Researcher: The target is the crossover junction endodeoxyribonuclease RuvC from unclassified Candidatus Peregrinibacteria.

Target sequence: MRVIGIDPGIERTGFAVLEQDKNGTPQLLDYGCIYTSKEHEFPARLAALAADIKSILLQWKPTAAGIEQLFFTTNVRTAMRVSQARGVVVELLEEYGVTIMEINPSHIKMAVTGSGRADKVQVKKMLQYLLGVSPKNDDTADAIACGICLLSSLKLHGQAESAPAD

Starting minibinder: MSDRERRRRRFRRLAFRLLRGIRRGRTSTARYEEAADELSALLAEEGGEELRPAFKAFVRAAEFPHRLDLDTDEALDAKVEEIARR

Modelled complex:
């Protein structure tokens, strides 16, 4: 079973493609950050994001996606732009038949570090320990952590591996 | 009119402008950004905390505007009224 973790944003969107090996150990197949230029109009930035996500989905064909739950912020401009970027990602996931799991941030931290209150430094240290990676930006690290959490969650429920084929 | 009623009326107007801007693809205009700034200020005012449930519903609507049948101003107004009652 192959999953994708996504940390949506307009300027930067983190992604990570993971699956478990035969021993149940997470394997990081691909990861990175999608950038869009502030010099372009917002609709063009959304289109560029969509094209990059589509390319990743076509290449890796994940069956499930993890996306962090949307949080309250008093900066409405930022909230709207993130919400629209998130909407583009979710629509593409639906179009490609990918099961979407919205994940609580504390559950992500718990799955990676064993503590729902872990900070970003602790999360990054655990990613190095678990996967041998040191992502250079937080968006990529957050996407990897989200993907690990999703793999753990699907393992506990024991159902996701067969559903997307139908 | 009470302060609570006044806050919710302002919320309704701003939410309507923002969702209509999204529907029209006009999210980089000065008018759209002014509405976003006004809503941010409204949420930050004393008593603005009571708008938190309505704002969460609003952000959710903004994420998936195409799924909520917001094609007309009438449908949009009905949705904003529903959101503002939270």
């Amino acid at each position: 079973m192959r999953v994708i973790g996504i940390d949506p944003g307009i300027e930067r969107t983190g992604f990570a493609v993971l699956e478990q090996d035969k021993n149940g150990t997470p394997q990081l197949l691909d990861y990175g950050c999608i950038y869009t230029s502030k010099e372009h109009e917002f609709p063009a930035r959304l289109a560029a994001l969509a094209a990059d996500i589509k390319s990743i989905l076509l290449q890796w064909k994940p069956t499930a996606a993890g996306i962090e739950q949307l949080f309250f912020t008093t900066n409405v401009r930022t909230a709207m732009r993130v919400s629209q970027a998130r909407g583009v990602v979710v629509e593409l996931l639906e179009e490609y038949g990918v099961t979407i799991m919205e994940i609580n941030p504390s559950h992500i931290k718990m799955a990676v570090t064993g503590s729902g209150r872990a900070d970003k430094v602790q999360v990054k240290k655990m990613l190095q320990y678990l996967l041998g990676v040191s992502p250079k930006n937080d968006d990529t690290a957050d996407a990897i952590a989200c993907g690990i959490c999703l793999l753990s969650s699907l393992k506990l429920h024991g159902q996701a591996e067969s559903a997307p084929a139908d | 009119m009470s302060d609570r009623e006044r806050r919710r009326r302002r919320f309704r107007r701003l939410a309507f402008r923002l969702l209509r801007g999204i529907r029209r693809g006009r999210t980089s205009t000065a008018r759209y950004e002014e509405a976003a700034d006004e809503l941010s200020a409204l949420l930050a005012e004393e008593g603005g905390e009571e708008l938190r449930p309505a704002f969460k519903a609003f952000v959710r609507a903004a994420e998936f505007p195409h799924r909520l049948d917001l094609d007309t101003d009438e449908a949009l107004d009905a949705k904003v009224e529903e959101i503002a009652r939270r």

Modeller: Every structure and effect discussed here comes from computational prediction, not measurement.

Researcher: Judge the binder carrying Leu18Asn, Asp37Tyr and Val59Ile: does predicted binding drop?

Modeller: Yes, it drops, and no reliable pose emerges. In the starting design, Leu18 grazes target Val76, Asp37 forms a salt bridge with target Arg77, and Val59 rests against target Leu70. Tyrosine cannot keep that charge pairing, but the blame could lie with any of the substitutions.

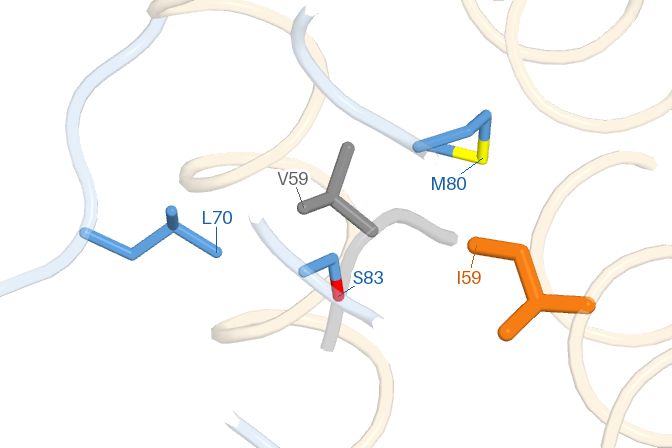
Val59Ile laid onto the earlier pose near target Leu70, Met80 and Ser83, with the old side chain gray, the new one orange and target residues blue. Each close-up shows one of several predicted models, with close polar atoms joined by dashes; the text counts only contacts that most of the models share.

Researcher: Does Leu18Asn alone improve binding, or is it a liability?

Modeller: It's a predicted liability, again without a dependable pose. Leu18, in the first helix, only brushes target Val76, so contacts explain little. A polar asparagine may weaken the binder's own hydrophobic packing. The starting design remains the incumbent.

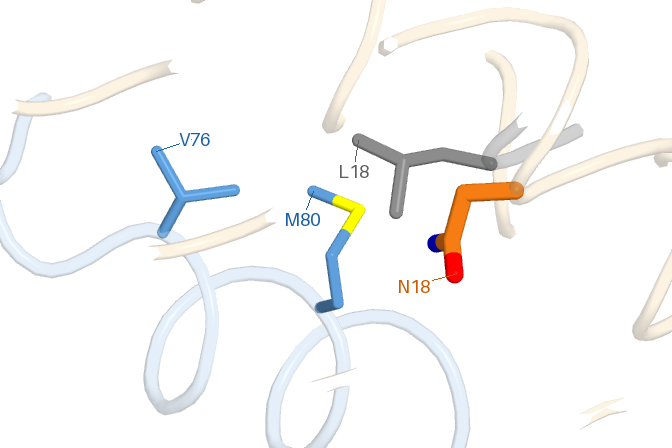
Leu18Asn laid onto the earlier pose, beside target Val76 and Met80.

Researcher: What verdict would you give Phe58Leu?

Modeller: Favourable; predicted binding rises sharply, making this the incumbent. Both side chains lie against target Met80 from the third helix. With leucine, binder Lys56 and Val59 also reach target Phe72, and Glu63 meets target Gly87. The smaller hydrophobic residue probably lets the helix settle more snugly.

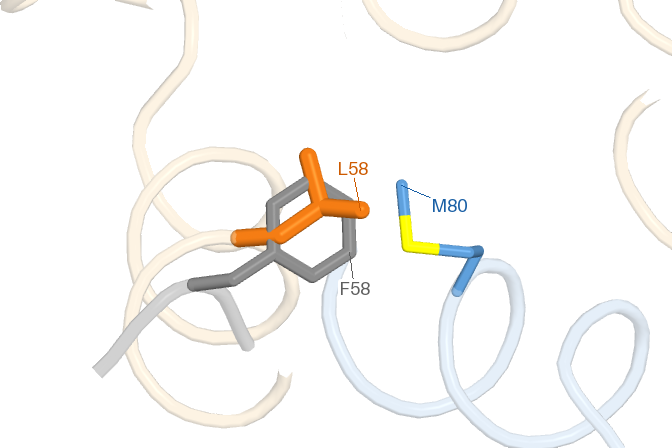
Phe58Leu beside target Met80.

Researcher: Judge Leu39Phe with Lys56Phe: does binding drop?

Modeller: Yes, the modelled drop is steep. Phe56 extends lysine's contact with target Phe72 to Leu70 and Phe71, but Phe39 scarcely reaches target Val76, which leucine sat against. The binder shifts, gaining contacts with target Met80 and Thr74 while its Ile22, Glu33 and Ala36 lose their packing on target Gln84, Arg77 and Val76 respectively. The added aromatic bulk seems to disturb the overall fit.

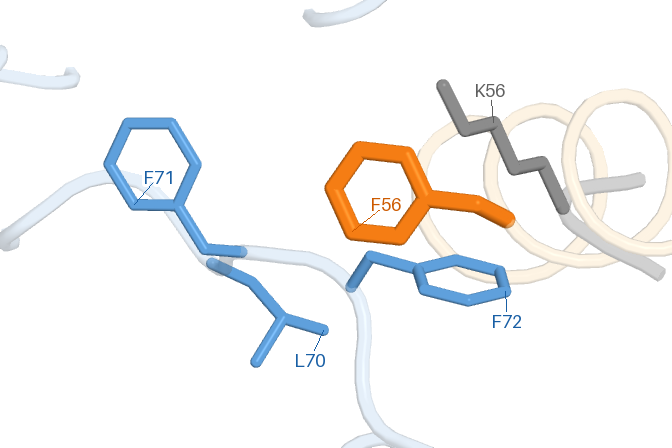
Lys56Phe with target Leu70, Phe71 and Phe72.

Researcher: Does Ile22Tyr with Ala62Glu help, or is it a liability?

Modeller: It's a large liability in the prediction. Position 22 still leans on target Gln84, and position 62 on target Met80. Glu62 and binder Tyr32 even gain hydrogen bonds to Gln84, so the contacts don't explain the loss. Placing a charge against methionine may be costly, though that effect isn't isolated.

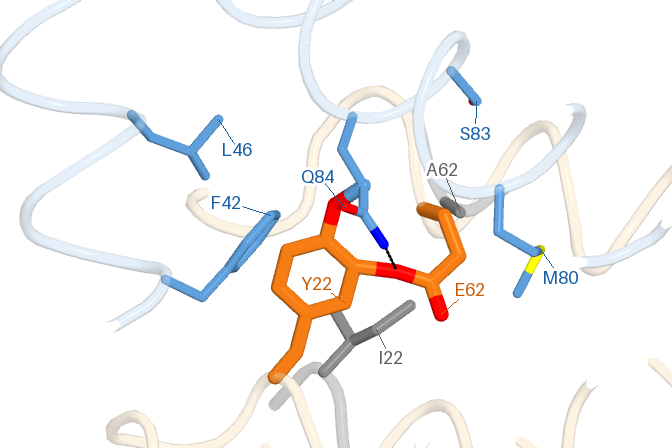
Ala62Glu and Ile22Tyr among target Phe42, Leu46, Met80, Ser83 and Gln84.

Researcher: Your verdict on Leu39Trp, Phe55Ile and Val59Leu?

Modeller: Unfavourable; computed binding falls heavily, with no trustworthy pose. In the incumbent, Leu39 and Phe55 cover target Val76, while Val59 touches target Phe72. All the replacements are hydrophobic, which suggests that this patch is sensitive to size and shape as well.

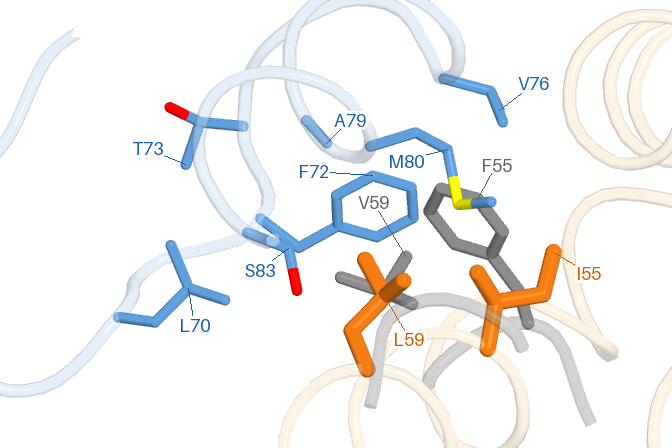
Val59Leu and Phe55Ile near target Leu70, Phe72, Val76, Met80 and Ser83.

Researcher: Judge Tyr32His, Ala36Val and Phe55Tyr together: does binding drop?

Modeller: Yes, it is predicted to plunge, and the binder's placement becomes uncertain. Tyr32 only skims target Met80, but Ala36 nestles against target Val76 and Arg77, and Phe55 also meets Val76. A branched valine or an added hydroxyl could be hard to accommodate there.

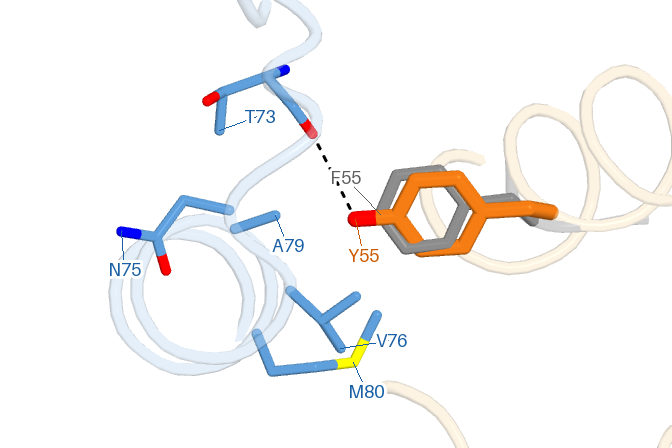
Phe55Tyr near target Thr73, Asn75, Val76, Ala79 and Met80.

Researcher: Do Ala36Ser, Val59Gln and Glu63Asp improve binding, or are they a liability?

Modeller: Together they're a severe predicted liability, leaving no credible pose. Ala36 and Val59 offer nonpolar surfaces to target Val76 and Phe72, and both become polar. Glu63 pairs with target Arg86; aspartate keeps the charge but may lack the reach.

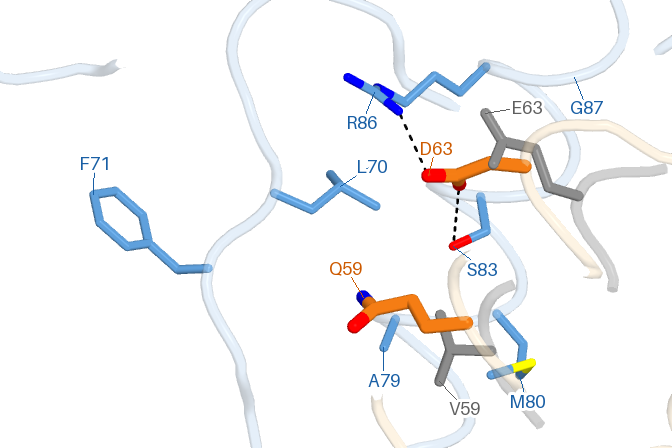
Glu63Asp and Val59Gln near target Leu70, Phe71, Met80, Ser83, Arg86 and Gly87.

Researcher: What verdict for Ala36Met, Ser40Arg and Glu63Val?

Modeller: Unfavourable; expected binding is far lower, and no pose is convincing. Long side chains replace Ala36, against target Val76, and Ser40, which hydrogen-bonds to the target backbone at Thr74 and Val76. Valine also cannot make Glu63's salt bridge to target Arg86. Crowding and lost polar contacts could both contribute.

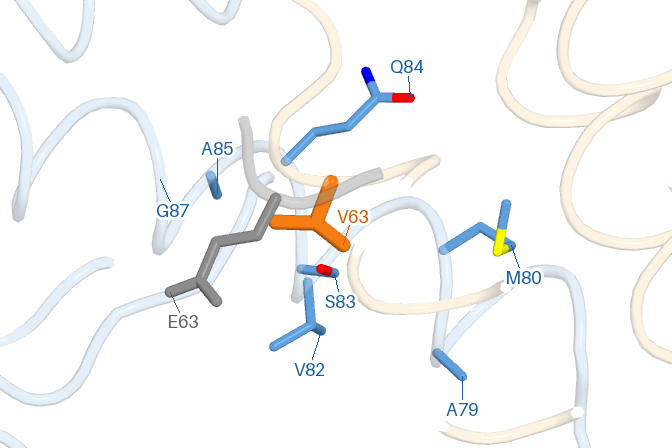
Glu63Val laid onto the earlier pose, near target Met80, Ser83, Gln84 and Gly87.

Researcher: Judge Ser40Ala by itself: does binding drop?

Modeller: Yes, it drops a long way in the prediction. Alanine, in the second helix, sits against target Val76 but cannot make serine's hydrogen bonds to the backbone of Thr74 and Val76. Only the hydroxyl is removed, so those bonds look like an anchor where the target's loop enters a helix.

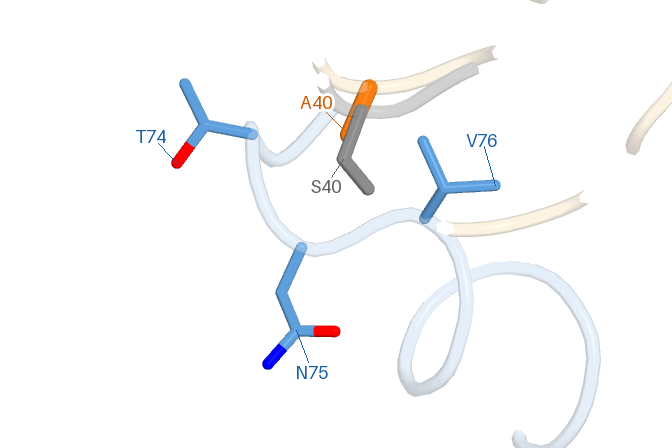
Ser40Ala beside target Thr74, Asn75 and Val76.

Researcher: Does Phe55Asp with Ala62Val help, or is it a liability?

Modeller: It's a major modelled liability, with no settled pose. Aspartate puts a charge where Phe55 covers the hydrophobic target Val76, and valine adds bulk where Ala62 meets target Met80. Either could spoil the fit.

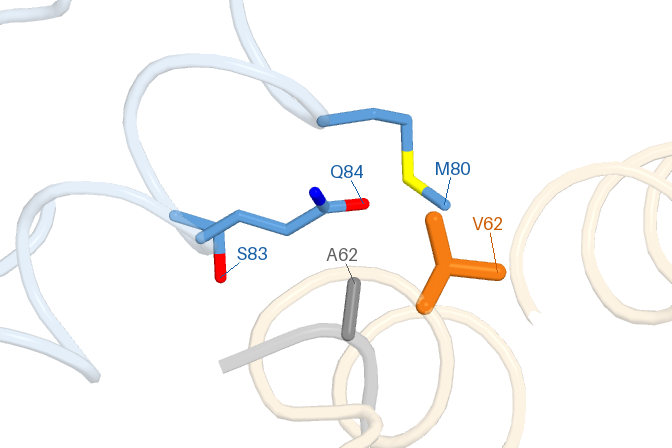
Ala62Val laid onto the earlier pose, beside target Met80, Ser83 and Gln84.

Researcher: Your verdict on Ala36Trp with Phe55Leu?

Modeller: Unfavourable; predicted binding declines sharply, and the pose is unresolved. Both original residues touch target Val76. Tryptophan probably overfills alanine's space, while leucine may cover less than the phenyl ring. Every replacement at either position has fared badly so far, though always alongside other substitutions.

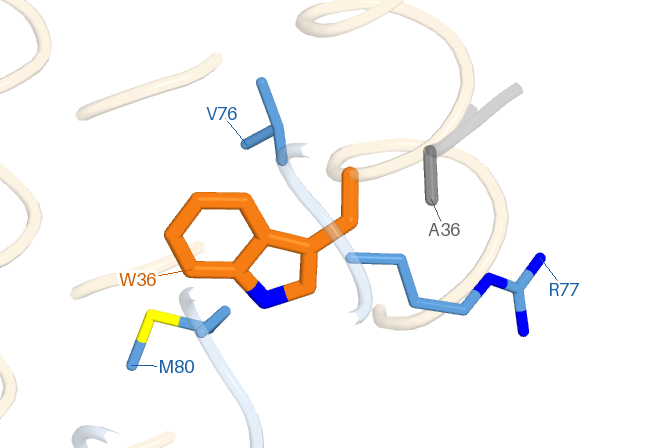
Ala36Trp against target Val76, Arg77 and Met80.

Researcher: Judge Glu33Asp, Ala44Arg and Lys79Tyr: does binding drop?

Modeller: No, predicted binding climbs, and this candidate becomes the incumbent. In the previous one, Glu33 simply lies against target Arg77; Asp33 adds salt bridges to Arg77 and Arg81. Ala44 has no lasting contact, whereas Arg44 reaches target Thr74, packing against it and hydrogen-bonding to its side chain and backbone. Position 79 makes no consistent contact either way. The new polar contacts plausibly help, but the credit can't be divided.

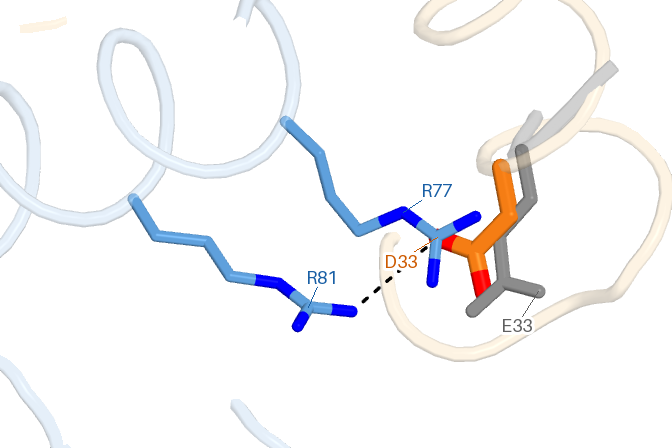
Glu33Asp with target Arg77 and Arg81.

Researcher: Does Phe16Leu with Ala62Gln improve binding, or is it a liability?

Modeller: It's a large computed liability. Neither residue at position 16 holds a target contact. Gln62 keeps alanine's contact with target Met80 and adds Ser83, and binder Arg60 gains a salt bridge to target Glu102. However, in the following loop, binder Phe64 leaves target Gly87 and Glu91, and His66 loses its hydrogen bond to Glu91. The longer side chain may lever that loop away, although Leu16 could also alter the fold.

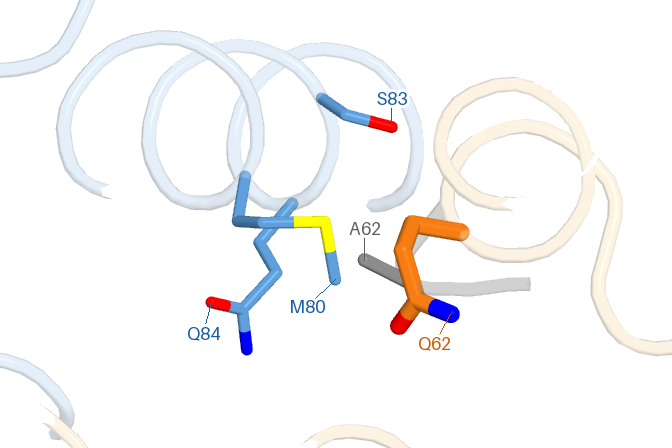
Ala62Gln beside target Met80, Ser83 and Gln84.

Researcher: What verdict would you give Thr27Val with Asp77Ala?

Modeller: Favourable; predicted binding goes up, and the pair joins the incumbent. Thr27, in a loop, just brushes target Phe42, Arg81 and Gln84, whereas Val27 settles against Phe42. Trading a hydroxyl for a methyl should suit that aromatic ring. Binder position 77 makes no stable target contact, but alanine might steady the fourth helix, so either may contribute. The gain comes despite binder Arg60 approaching the like-charged target Arg86.

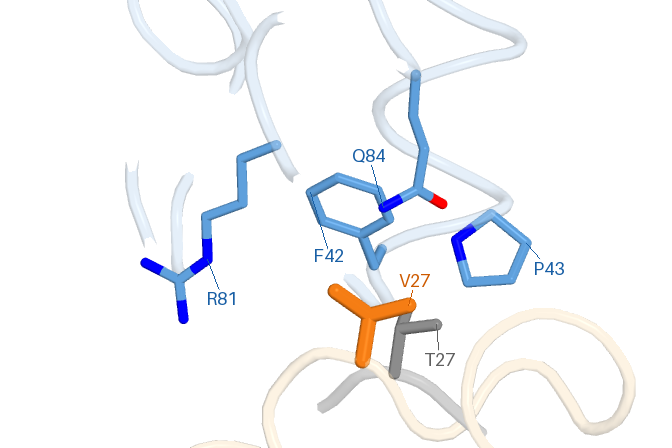
Thr27Val near target Phe42, Pro43, Arg81 and Gln84.

Researcher: Judge Gly25Leu, Arg44Gln and Glu63Arg: does binding drop?

Modeller: Yes, the predicted fall is large. Leu25 loses glycine's faint contact with target Pro43. Gln44 still engages target Thr74 but no longer bonds to its backbone. Arg63 turns the salt bridge with target Arg86 into a meeting of positive charges, and binder Arg67 loses its contacts with target Glu91 and Glu94. The charge reversal is a likely contributor, though it isn't tested alone.

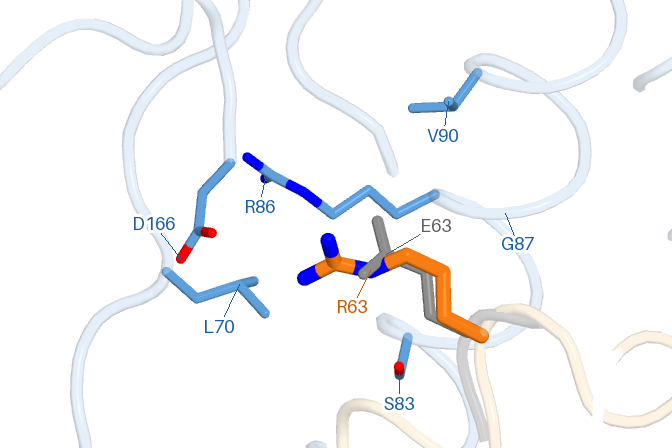
Glu63Arg near target Leu70, Ser83, Arg86, Gly87 and Val90.

Researcher: Which design is best overall?

Modeller: The incumbent, carrying Thr27Val, Glu33Asp, Ala44Arg, Phe58Leu, Asp77Ala and Lys79Tyr. It has a confidently modelled interface and is predicted to bind far better than the start.

Final sequence: MSDRERRRRRFRRLAFRLLRGIRRGRVSTARYDEAADELSALLREEGGEELRPAFKALVRAAEFPHRLDLDTDEALAAYVEEIARR

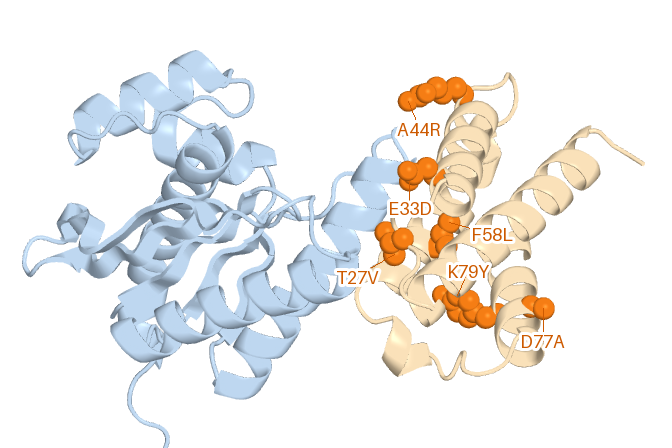
The final complex, with the target pale blue, the binder pale orange and side chains that differ from the start as orange spheres.

Researcher: What does this target want from a binder?

Modeller: The predictions favour closely fitted hydrophobic side chains over target Phe72, Val76 and Met80: binder Leu39, Phe55, Leu58 and Val59, with small alanines at 36 and 62. Binder Val27 adds a nonpolar contact with target Phe42.

Around that core, they favour a serine at binder position 40 to bond with the target backbone, and an arginine at 44 to reach target Thr74. Acidic residues at binder 33, 37 and 63 complement target Arg77, Arg81 and Arg86. In the binder's loop, Phe64 covers target Gly87 and Val90, His66 bonds to target Glu91, and Arg67 pairs with Glu91 and Glu94.

The clearest evidence, from single substitutions, supports leucine over phenylalanine at 58, keeping the Ser40 hydroxyl and keeping Leu18. Combined substitutions suggest avoiding extra bulk at 36, 39 and 62, polar or reshaped side chains at 55 and 59, and a positive charge facing target Arg86.